Reshaping a minibinder for a Streptomyces GIY-YIG protein

A tryptophan stood out from a short helix of the target, a GIY-YIG domain-containing protein from Streptomyces. With two nearby prolines and a neighbouring strand, it formed the site for a 74-residue helical minibinder. All structures here were modelled, and every gain, loss or tie was a computed estimate rather than a measurement.

Target sequence, possibly one domain of the protein: MFIDLPPGPIRMYEDPYDPPVSYSYPQPGFLYQPLADHPDYWVPVRALTQEEIEATESERARERRLQKAQEAARAEAREAADNRRTSVYRLRNEQGDLLYVGISATPPQRWAKHATEKEWWPEVVDLSLEWFATRTEALAMEAFAIRTEKPRYNVTHNQDAA

Starting binder: MSEKAKELAEEFIALYKKEYAEIPPDDVLDILFEFFEKNIYLNPNLSRSDKRGLMKIYMDFLAILVVKLKELAQ

Computed backbone of the complex, before any changes:
């Protein structure tokens, strides 16, 4: 005849670089607390009430749903940014020299930033705009233009932090 | 820096403060760009020389305007 025994202590690893626990798993429906002297060991101290079990499961489900919603929102924002109509603009001086190539979905806002940050902005007398359906297409053209047209003031990497 | 662009920016800011202060600065910049693109950049009736002159004024005007709009937003 077997007597029902409370579940034994378990070892829990919370560090993702530690080996997984292979001896015991927490029994559903019990409250566990860590041992003061052995924080890797958790002991069952009592059974959970039905309300506590449901609250824990509801909390975990809510957390998974929230994380999934956040991931979906980030993916949607990235896709929207990638699909946004984006210009490649070229800025020239009075002699016709190419000063700068950049991209923007909102050129005046990007140019306002240049006007406050770039000492060469007063040299600009001419511009051209080439619109692309997506940011990815504009980025590809910008990289090609910088490499082949060699604008005077471009920094090599990361010309636009859209 | 064009003296014409400076005069236009001062006149525009005075009007903006009086009549259009509810419009966000970025929306102002976008509206002015739409006017520039339609009436100057894409205008088939302007010579290349005229377009360059007006583009210079626009670019100088933008530089002055953005500073003044930032000051008002404080």
């Amino acid at each position: 005849m077997f007597i029902d025994l409370p579940p034994g202590p378990i070892r829990m690893y919370e560090d993702p670089y530690d080996p997984p626990v292979s001896y015991s798993y927490p029994q559903p429906g019990f409250l566990y607390q860590p041992l003061a002297d052995h924080p890797d060991y958790w002991v069952p101290v009592r059974a959970l009430t039905q309300e506590e079990i449901e609250a824990t499961e509801s909390e975990r489900a809510r957390e998974r749903r929230l994380q999934k919603a956040q991931e979906a929102a980030r993916a949607e924002a990235r896709e929207a940014a990638d699909n946004r109509r984006t210009s490649v603009y070229r800025l020239r001086n009075e002699q016709g020299d190419l000063l700068y190539v950049g991209i923007s979905a909102t050129p005046p806002q990007r140019w306002a930033k240049h006007a406050t940050e770039k000492e060469w902005w007063p040299e600009v007398v001419d511009l051209s705009l080439e619109w692309f359906a997506t940011r990815t297409e504009a980025l590809a053209m910008e990289a090609f233009a910088i490499r082949t047209e060699k604008p005077r003031y471009n920094v090599t990497h990361n010309q636009d932090a859209a | 820096m064009s003296e014409k662009a400076k005069e236009l920016a001062e006149e525009f800011i005075a009007l903006y403060k009086k009549e259009y202060a509810e419009i966000p600065p970025d929306d102002v910049l976008d509206i002015l760009f739409e006017f520039f693109e339609k009436n100057i950049y894409l205008n088939p009736n302007l010579s290349r020389s005229d377009k360059r002159g007006l583009m210079k004024i626009y670019m100088d005007f933008l530089a002055i305007l953005v500073v003044k709009l930032k000051e008002l937003a404080q």

The tryptophan was Trp111, and the strand ran from Val125 to Trp131. Residues numbered above 90 belong to the target, and the rest to the binder. The binder faced the site with its second helix, home to mutated positions 26 to 41, and its third, home to 52 to 67. Each round mutated the current lead, initially the starting binder, and only an improvement replaced it.

Round 1 changed Phe33 to Tyr and Val66 to Ile. Phe33 had nestled among the target's Pro107, Pro108, Trp111, Leu129 and Trp131, while Val66 touched Ala112. The variant was predicted to perform far worse than the current lead. It could not be placed reliably on the target, leaving no contacts to interpret, though a hydroxyl may have been unwelcome in such nonpolar surroundings.

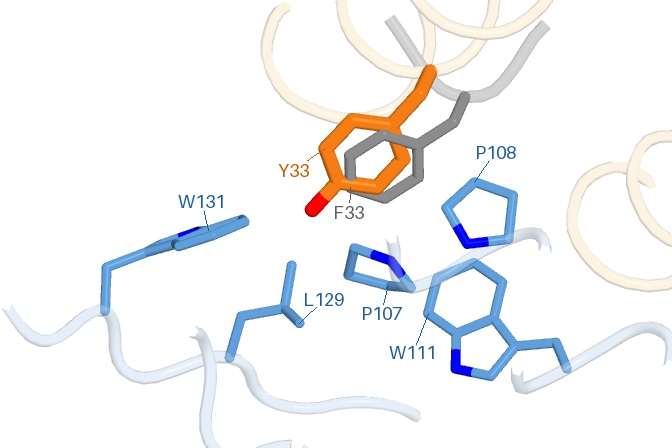
Phe33 to Tyr near Pro108, Trp111 and Trp131, with the old side chain gray, the new one orange and target residues blue. Each close-up shows one of several predicted models, with close polar atoms joined by dashes; the discussion ignores those that don't recur across predictions.

Round 2 paired Phe33 to Tyr with Asp26 to His, whose aspartate had rested against Gln109. With these mutations, the target was expected to find the binder a looser partner. His26 only grazed Gln109, and Tyr33 kept Pro108 and Trp111 but lost Pro107, Leu129 and Trp131. The hydroxyl probably hindered the ring from settling, although the histidine could have contributed.

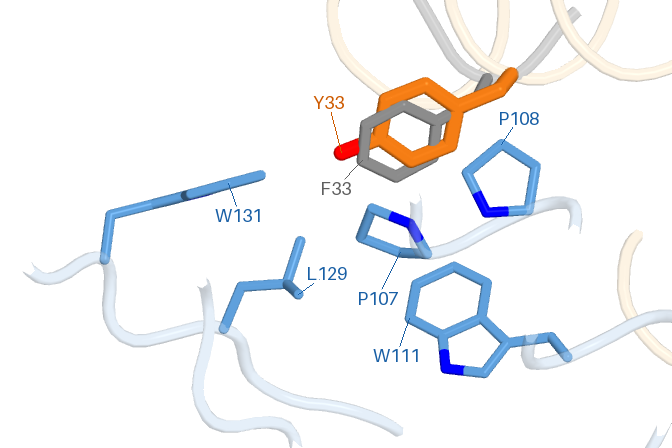
Phe33 to Tyr among Pro107, Pro108, Trp111, Leu129 and Trp131.

Round 3 changed Met59 to Gln and Leu62 to Trp. Both had touched Trp111, and Met59 also met Trp121 and Leu127. The substitutions sharply reduced predicted affinity. No dependable complex emerged, so the cause remained open; one possibility was that a bulky indole at 62 had too little room beside Trp111.

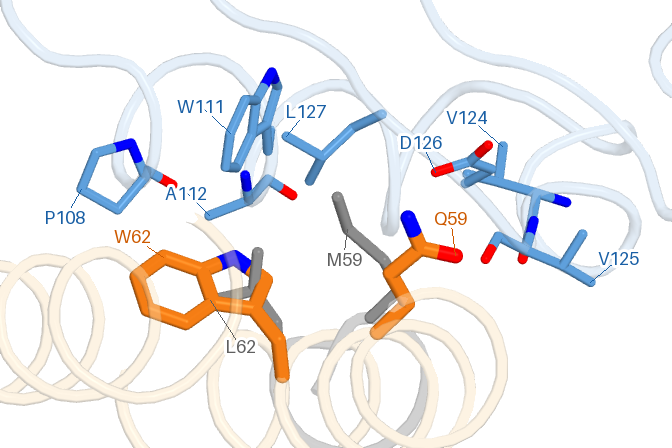
Met59 to Gln and Leu62 to Trp near Trp111 and Leu127, laid onto the earlier design's pose.

Round 4 tried Asp30 to Glu and Tyr58 to Arg. Asp30 had hydrogen-bonded to Gln109, and Tyr58 had leaned on Trp111. In the model, the variant performed worse than the current lead. Neither new side chain held a lasting contact, though Asp26 picked up a hydrogen bond to Gln109. Long, flexible, charged residues seemed poor replacements for a short hydrogen-bonding group and a ring.

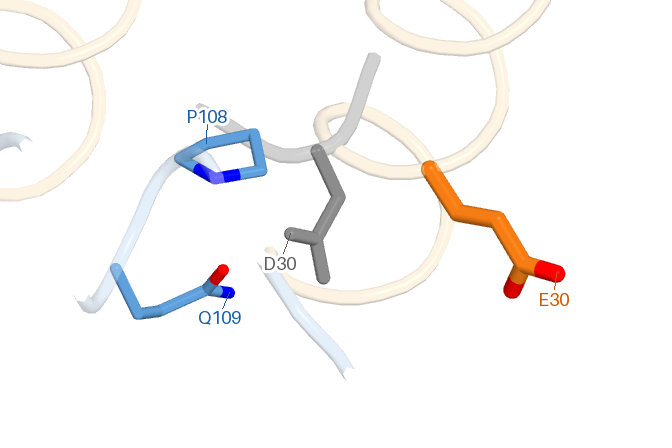
Asp30 to Glu beside Pro108 and Gln109.

Round 5 made one mutation, Asp30 to Trp, at the residue that hydrogen-bonded to Gln109. The calculation suggested that the target would find this binder a tighter partner. Trp30 gave up that bond and spread over Thr106, Pro107 and Pro108. Proline rings offer nonpolar faces that suit aromatic side chains, and covering them likely outweighed an exposed hydrogen bond. This variant became the current lead.

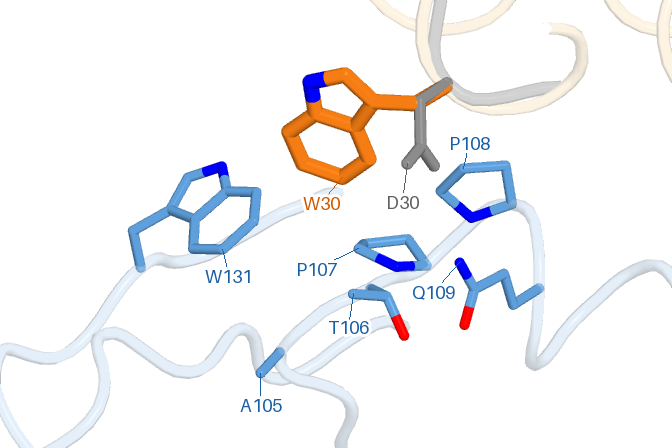
Asp30 to Trp beside Thr106, Pro107, Pro108 and Gln109.

Round 6 changed Tyr41 to Gln and Met59 to Lys. Tyr41 had lain along Leu127, Ser128 and Leu129, hydrogen-bonding to the Leu129 backbone; Met59 had touched Trp111, Trp121, Val124 and Leu127. Together the substitutions lowered predicted affinity. Gln41 made only a backbone hydrogen bond, to Leu127, and Lys59 retained Trp121 and Val124. Losing the ring along the strand was a plausible cost, though it was not tested alone.

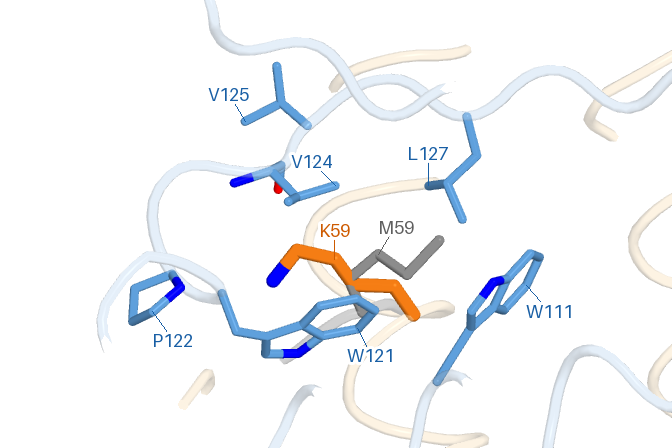
Met59 to Lys near Trp111, Trp121, Val124 and Leu127.

Round 7 introduced Leu62 to Trp and Val66 to Tyr. Both old residues had touched Ala112, and Leu62 also met Trp111. The variant was computed to fare far worse than the current lead. Trp62 kept only Trp111, Tyr66 stayed against Ala112, and the binder's Tyr58 came away from Trp111. The two large rings may have crowded the target helix.

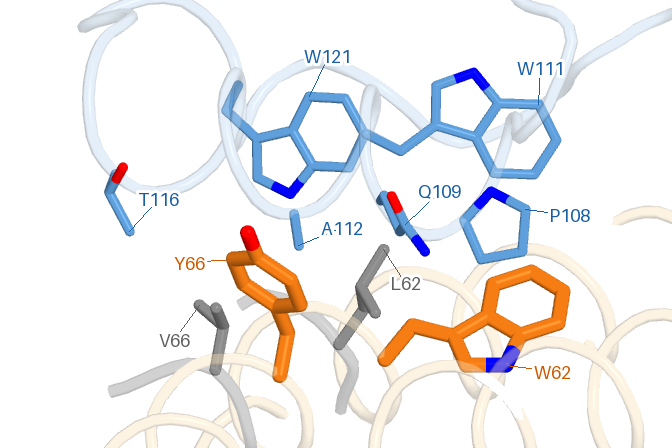
Leu62 to Trp and Val66 to Tyr facing Trp111, Ala112 and Thr116.

Round 8 combined Glu37 to Ile with Val66 to Tyr, replacing a hydrogen bond to Trp131 and a small contact with Ala112. The target was predicted to hold this binder more loosely. Ile37 merely brushed Leu129, while Tyr66 reached Ala112 and Thr116. Phe33 also lost Trp131, and Tyr41 lost its packing with Leu129. Isoleucine cannot accept a side-chain hydrogen bond, which perhaps loosened this end of the interface.

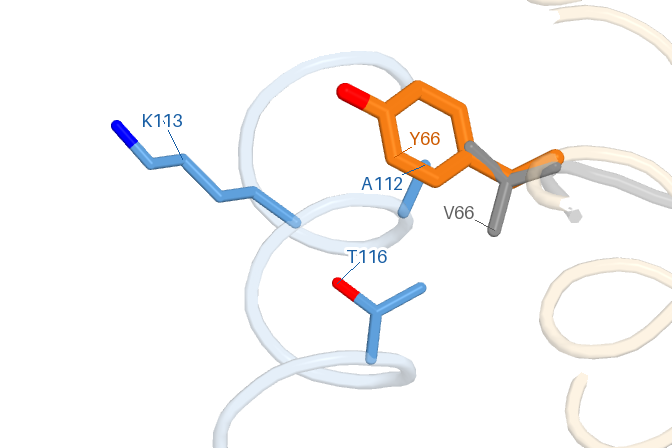
Val66 to Tyr beside Ala112, Lys113 and Thr116.

Round 9 changed Glu37 to Arg and Lys56 to Met. Glu37 had bonded to Trp131, while Lys56 had touched Val125 and hydrogen-bonded to the Pro122 backbone. The pair greatly reduced modelled affinity, and the binder's position became uncertain. Neither replacement could readily play its predecessor's hydrogen-bonding role, a possible explanation that the model could not confirm.

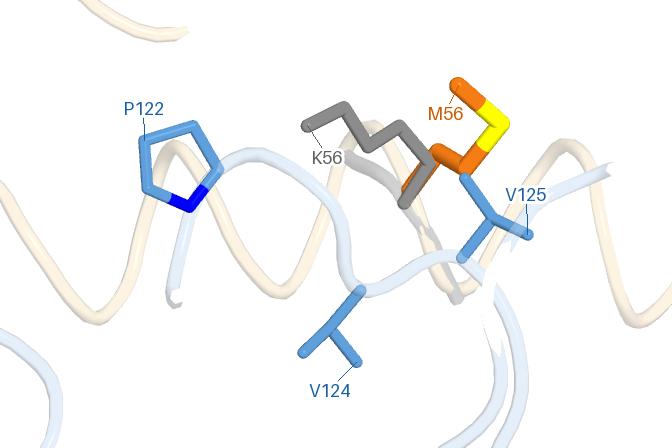
Lys56 to Met near Pro122, Val124 and Val125, laid onto the earlier design's pose.

Round 10 tested Phe33 to Leu and Tyr58 to Ala, two aromatic residues that had both touched Trp111. The variant's predicted performance fell far below the current lead's. Leu33 kept its other neighbours but lost Leu129, Ala58 made no lasting contact, and Trp30 shifted from Thr106 and Pro107 toward Trp131. Smaller side chains probably left Trp111 and its surroundings less well covered.

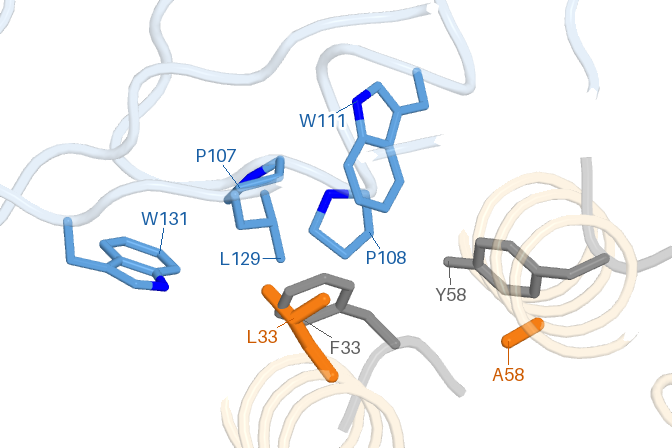
Phe33 to Leu and Tyr58 to Ala around Pro108, Trp111 and Leu129.

Round 11 changed Asp26 to Glu and Met55 to Phe, which had touched Gln109 and Asp126 respectively. The target was expected to find the binder an essentially unchanged partner. Glu26 skimmed Gln109, and Phe55 stretched along Val124 to Leu127. However, Lys56 lost Val125 and Met59 lost Leu127, so the ring may have taken over contacts as much as added them. The current lead stayed.

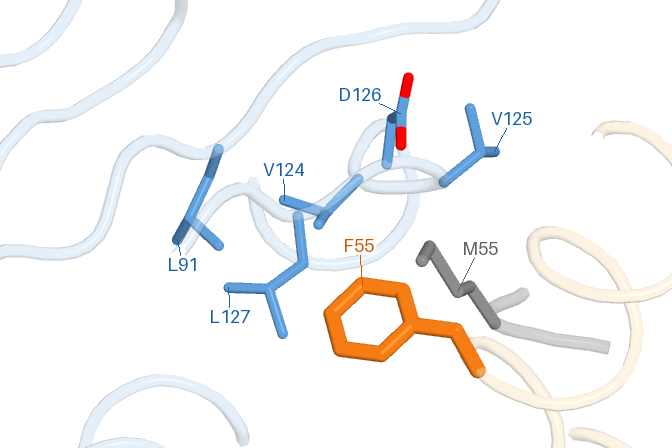
Met55 to Phe beside Val124, Val125, Asp126 and Leu127.

Round 12 brought Phe36 to Tyr and Met55 to Leu. Phe36 had touched Leu127, and Met55 had touched Asp126. The substitutions enhanced predicted affinity. Tyr36 remained against Leu127, Leu55 covered Val125, Asp126 and Leu127, and the binder's Arg52 traded a backbone hydrogen bond with Glu94 for a salt bridge to Asp126. Compact leucine may have fitted the strand well, but neither mutation could be credited alone. Both were carried forward.

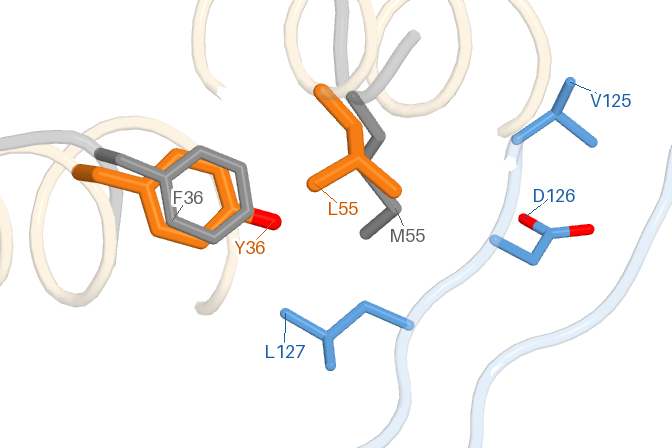
Met55 to Leu and Phe36 to Tyr beside Val125, Asp126 and Leu127.

Round 13 took Trp30 back to Asp. In the current lead, the indole made only glancing contact with Ala105, Thr106, Pro107 and Trp131. The variant performed far worse in the prediction. Asp30 regained its hydrogen bond to Gln109, while Met59 lost Trp111 and Leu62 lost Pro108. The light contacts of Trp30 hardly explained so large a drop, but the result agreed with round 5 in favoring tryptophan.

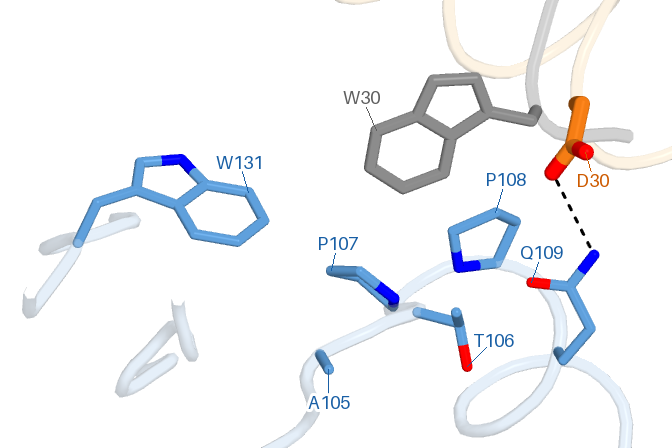
Trp30 to Asp near Thr106, Pro107, Gln109 and Trp131.

Round 14 changed Leu29 to Ile and Glu37 to Pro. Leu29 had rested on Pro108 and Gln109, and Glu37 had bonded to Trp131. The target was predicted to find this a much looser partner. Ile29 retained only Pro108, Pro37 made no lasting contact, and Tyr41 lost Ser128 and its bond to the Leu129 backbone. Besides removing a hydrogen-bond acceptor, proline may have distorted the second helix.

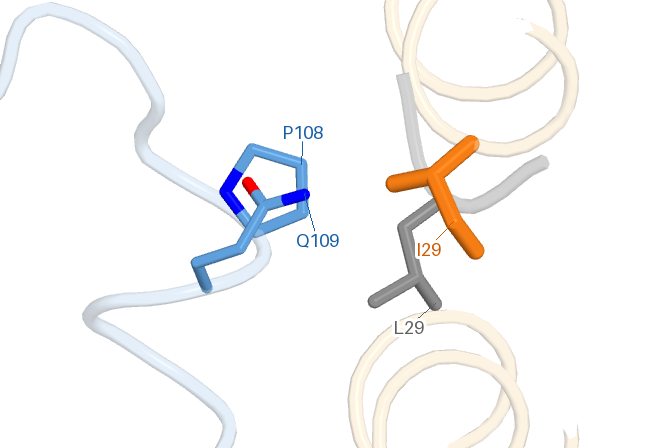
Leu29 to Ile beside Pro108 and Gln109.

Round 15 tried Tyr36 to Asp and Arg52 to Lys. Tyr36 had touched Leu127; Arg52 had lain against Val125 and formed the salt bridge with Asp126. The substitutions cut computed affinity steeply. Asp36 left the target, and Lys52 touched Asp126 without bridging to it. Placing a charge near a leucine while losing an ion pair was a likely explanation.

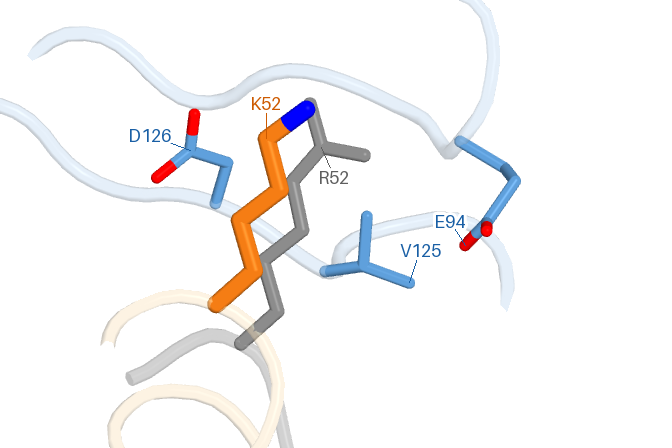
Arg52 to Lys near Glu94, Val125 and Asp126.

Round 16 changed Leu29 to Gly and Leu62 to Tyr. Both leucines had touched Pro108, with Leu29 also meeting Gln109 and Leu62 meeting Trp111. The variant was predicted to do far worse than the current lead, and it had no trustworthy placement. Glycine would remove packing and could weaken the helix, while tyrosine, like tryptophan earlier, may have been too large for position 62.

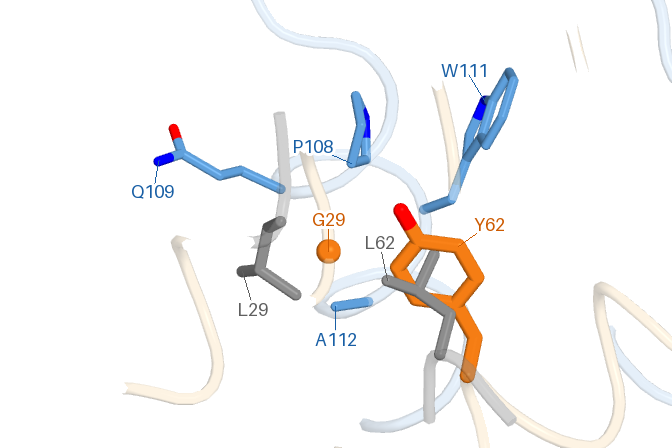
Leu62 to Tyr and Leu29 to Gly near Pro108, Gln109, Trp111 and Ala112.

Round 17 made the single mutation Leu55 to Arg, at the residue covering Val125, Asp126 and Leu127. The model indicated that the target would find this binder a far looser partner, and it settled on no clear arrangement. Although Asp126 offered an opposite charge, methionine, phenylalanine and leucine had all been accommodated here, suggesting that the position needed a nonpolar side chain.

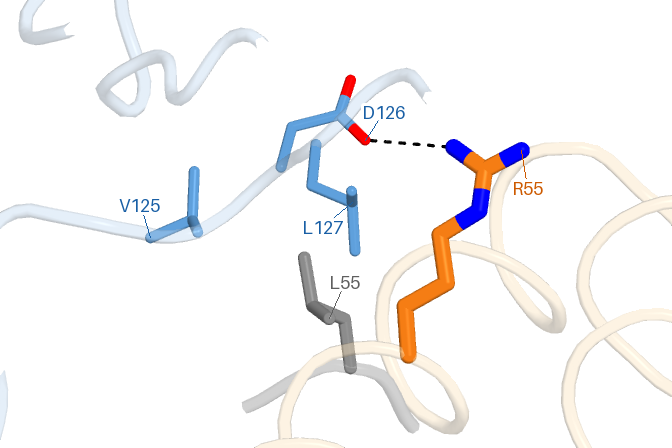
Leu55 to Arg beside Val125, Asp126 and Leu127.

Round 18 combined Met59 to Lys with Val67 to Ile. Met59 had touched Trp111 and Trp121, whereas Val67 had no persistent target contact. The substitutions were about neutral for predicted affinity. Ile67 remained out of contact, and Lys59 lay against Trp121 and Val124, hydrogen-bonding to the Trp121 backbone. Its hydrocarbon stem apparently stood in for methionine, hinting that Tyr41 to Gln had been the greater burden in round 6. Neither mutation was kept.

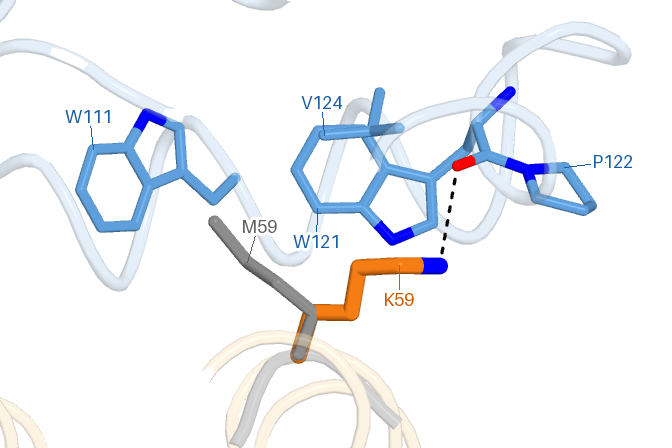
Met59 to Lys beside Trp111, Trp121, Pro122 and Val124.

Round 19 changed Ala63 to Tyr and Val66 to Gly. Ala63 had just reached Ala115, and Val66 had touched Ala112. The variant was predicted to outperform the current lead. Tyr63 lay across Ala115 and Thr116, Gly66 only brushed the target, and Leu29 gained Ala112, although Tyr36 lost Leu127. Removing the valine may have made room for the new ring, but the two effects were not separated. Both mutations were kept.

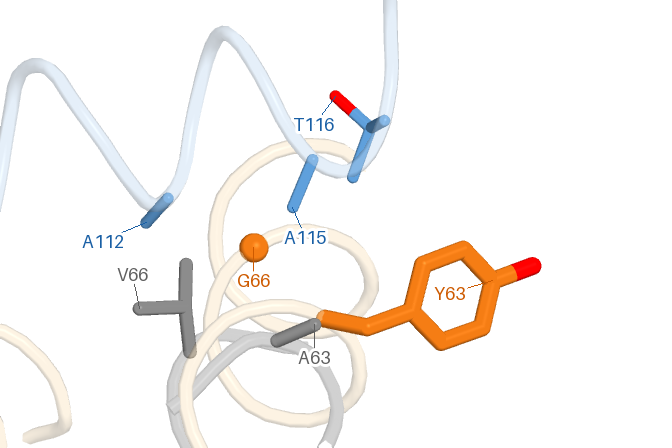
Ala63 to Tyr and Val66 to Gly facing Ala112, Ala115 and Thr116.

That variant was the best overall, ranking far above the start with a confidently predicted interface. It carried Asp30 to Trp, Phe36 to Tyr, Met55 to Leu, Ala63 to Tyr and Val66 to Gly.

Final binder: MSEKAKELAEEFIALYKKEYAEIPPDDVLWILFEFYEKNIYLNPNLSRSDKRGLLKIYMDFLYILGVKLKELAQ

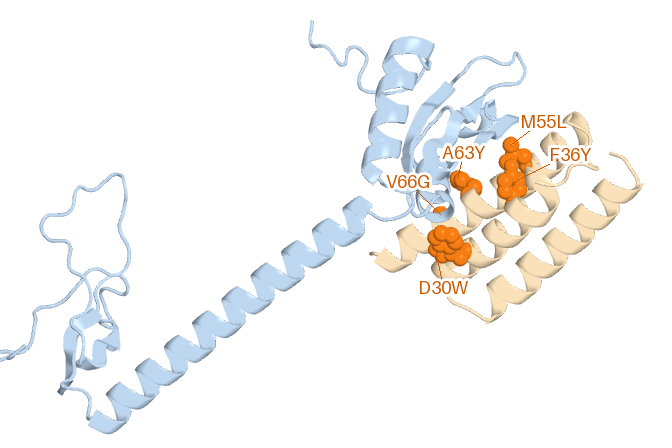
The whole final complex, with the target pale blue, the binder pale orange and side chains that differ from the start as orange spheres.

The predictions favored a binder that covered the target's nonpolar surface with closely fitted side chains. Single mutations gave the clearest evidence: tryptophan over aspartate at 30, beside Pro108, and leucine over arginine at 55, against the strand. Paired mutations supported keeping Phe33 in the proline and tryptophan cluster, Leu29 against Pro108, and Tyr58 and Leu62 around Trp111. They also favored tyrosine at 63 together with glycine at 66, while position 59 tolerated methionine or lysine.

The preferred polar contacts were Glu37 to Trp131, Tyr41 to the Leu129 backbone, and an arginine paired with Asp126, a role that passed from Arg52 to Arg48 in the final model. The predictions argued against arginine at 55 and, less certainly because those mutations came in pairs, against tyrosine or leucine at 33, large rings at 62 or 66, aspartate at 36, and replacing the glutamate at 37.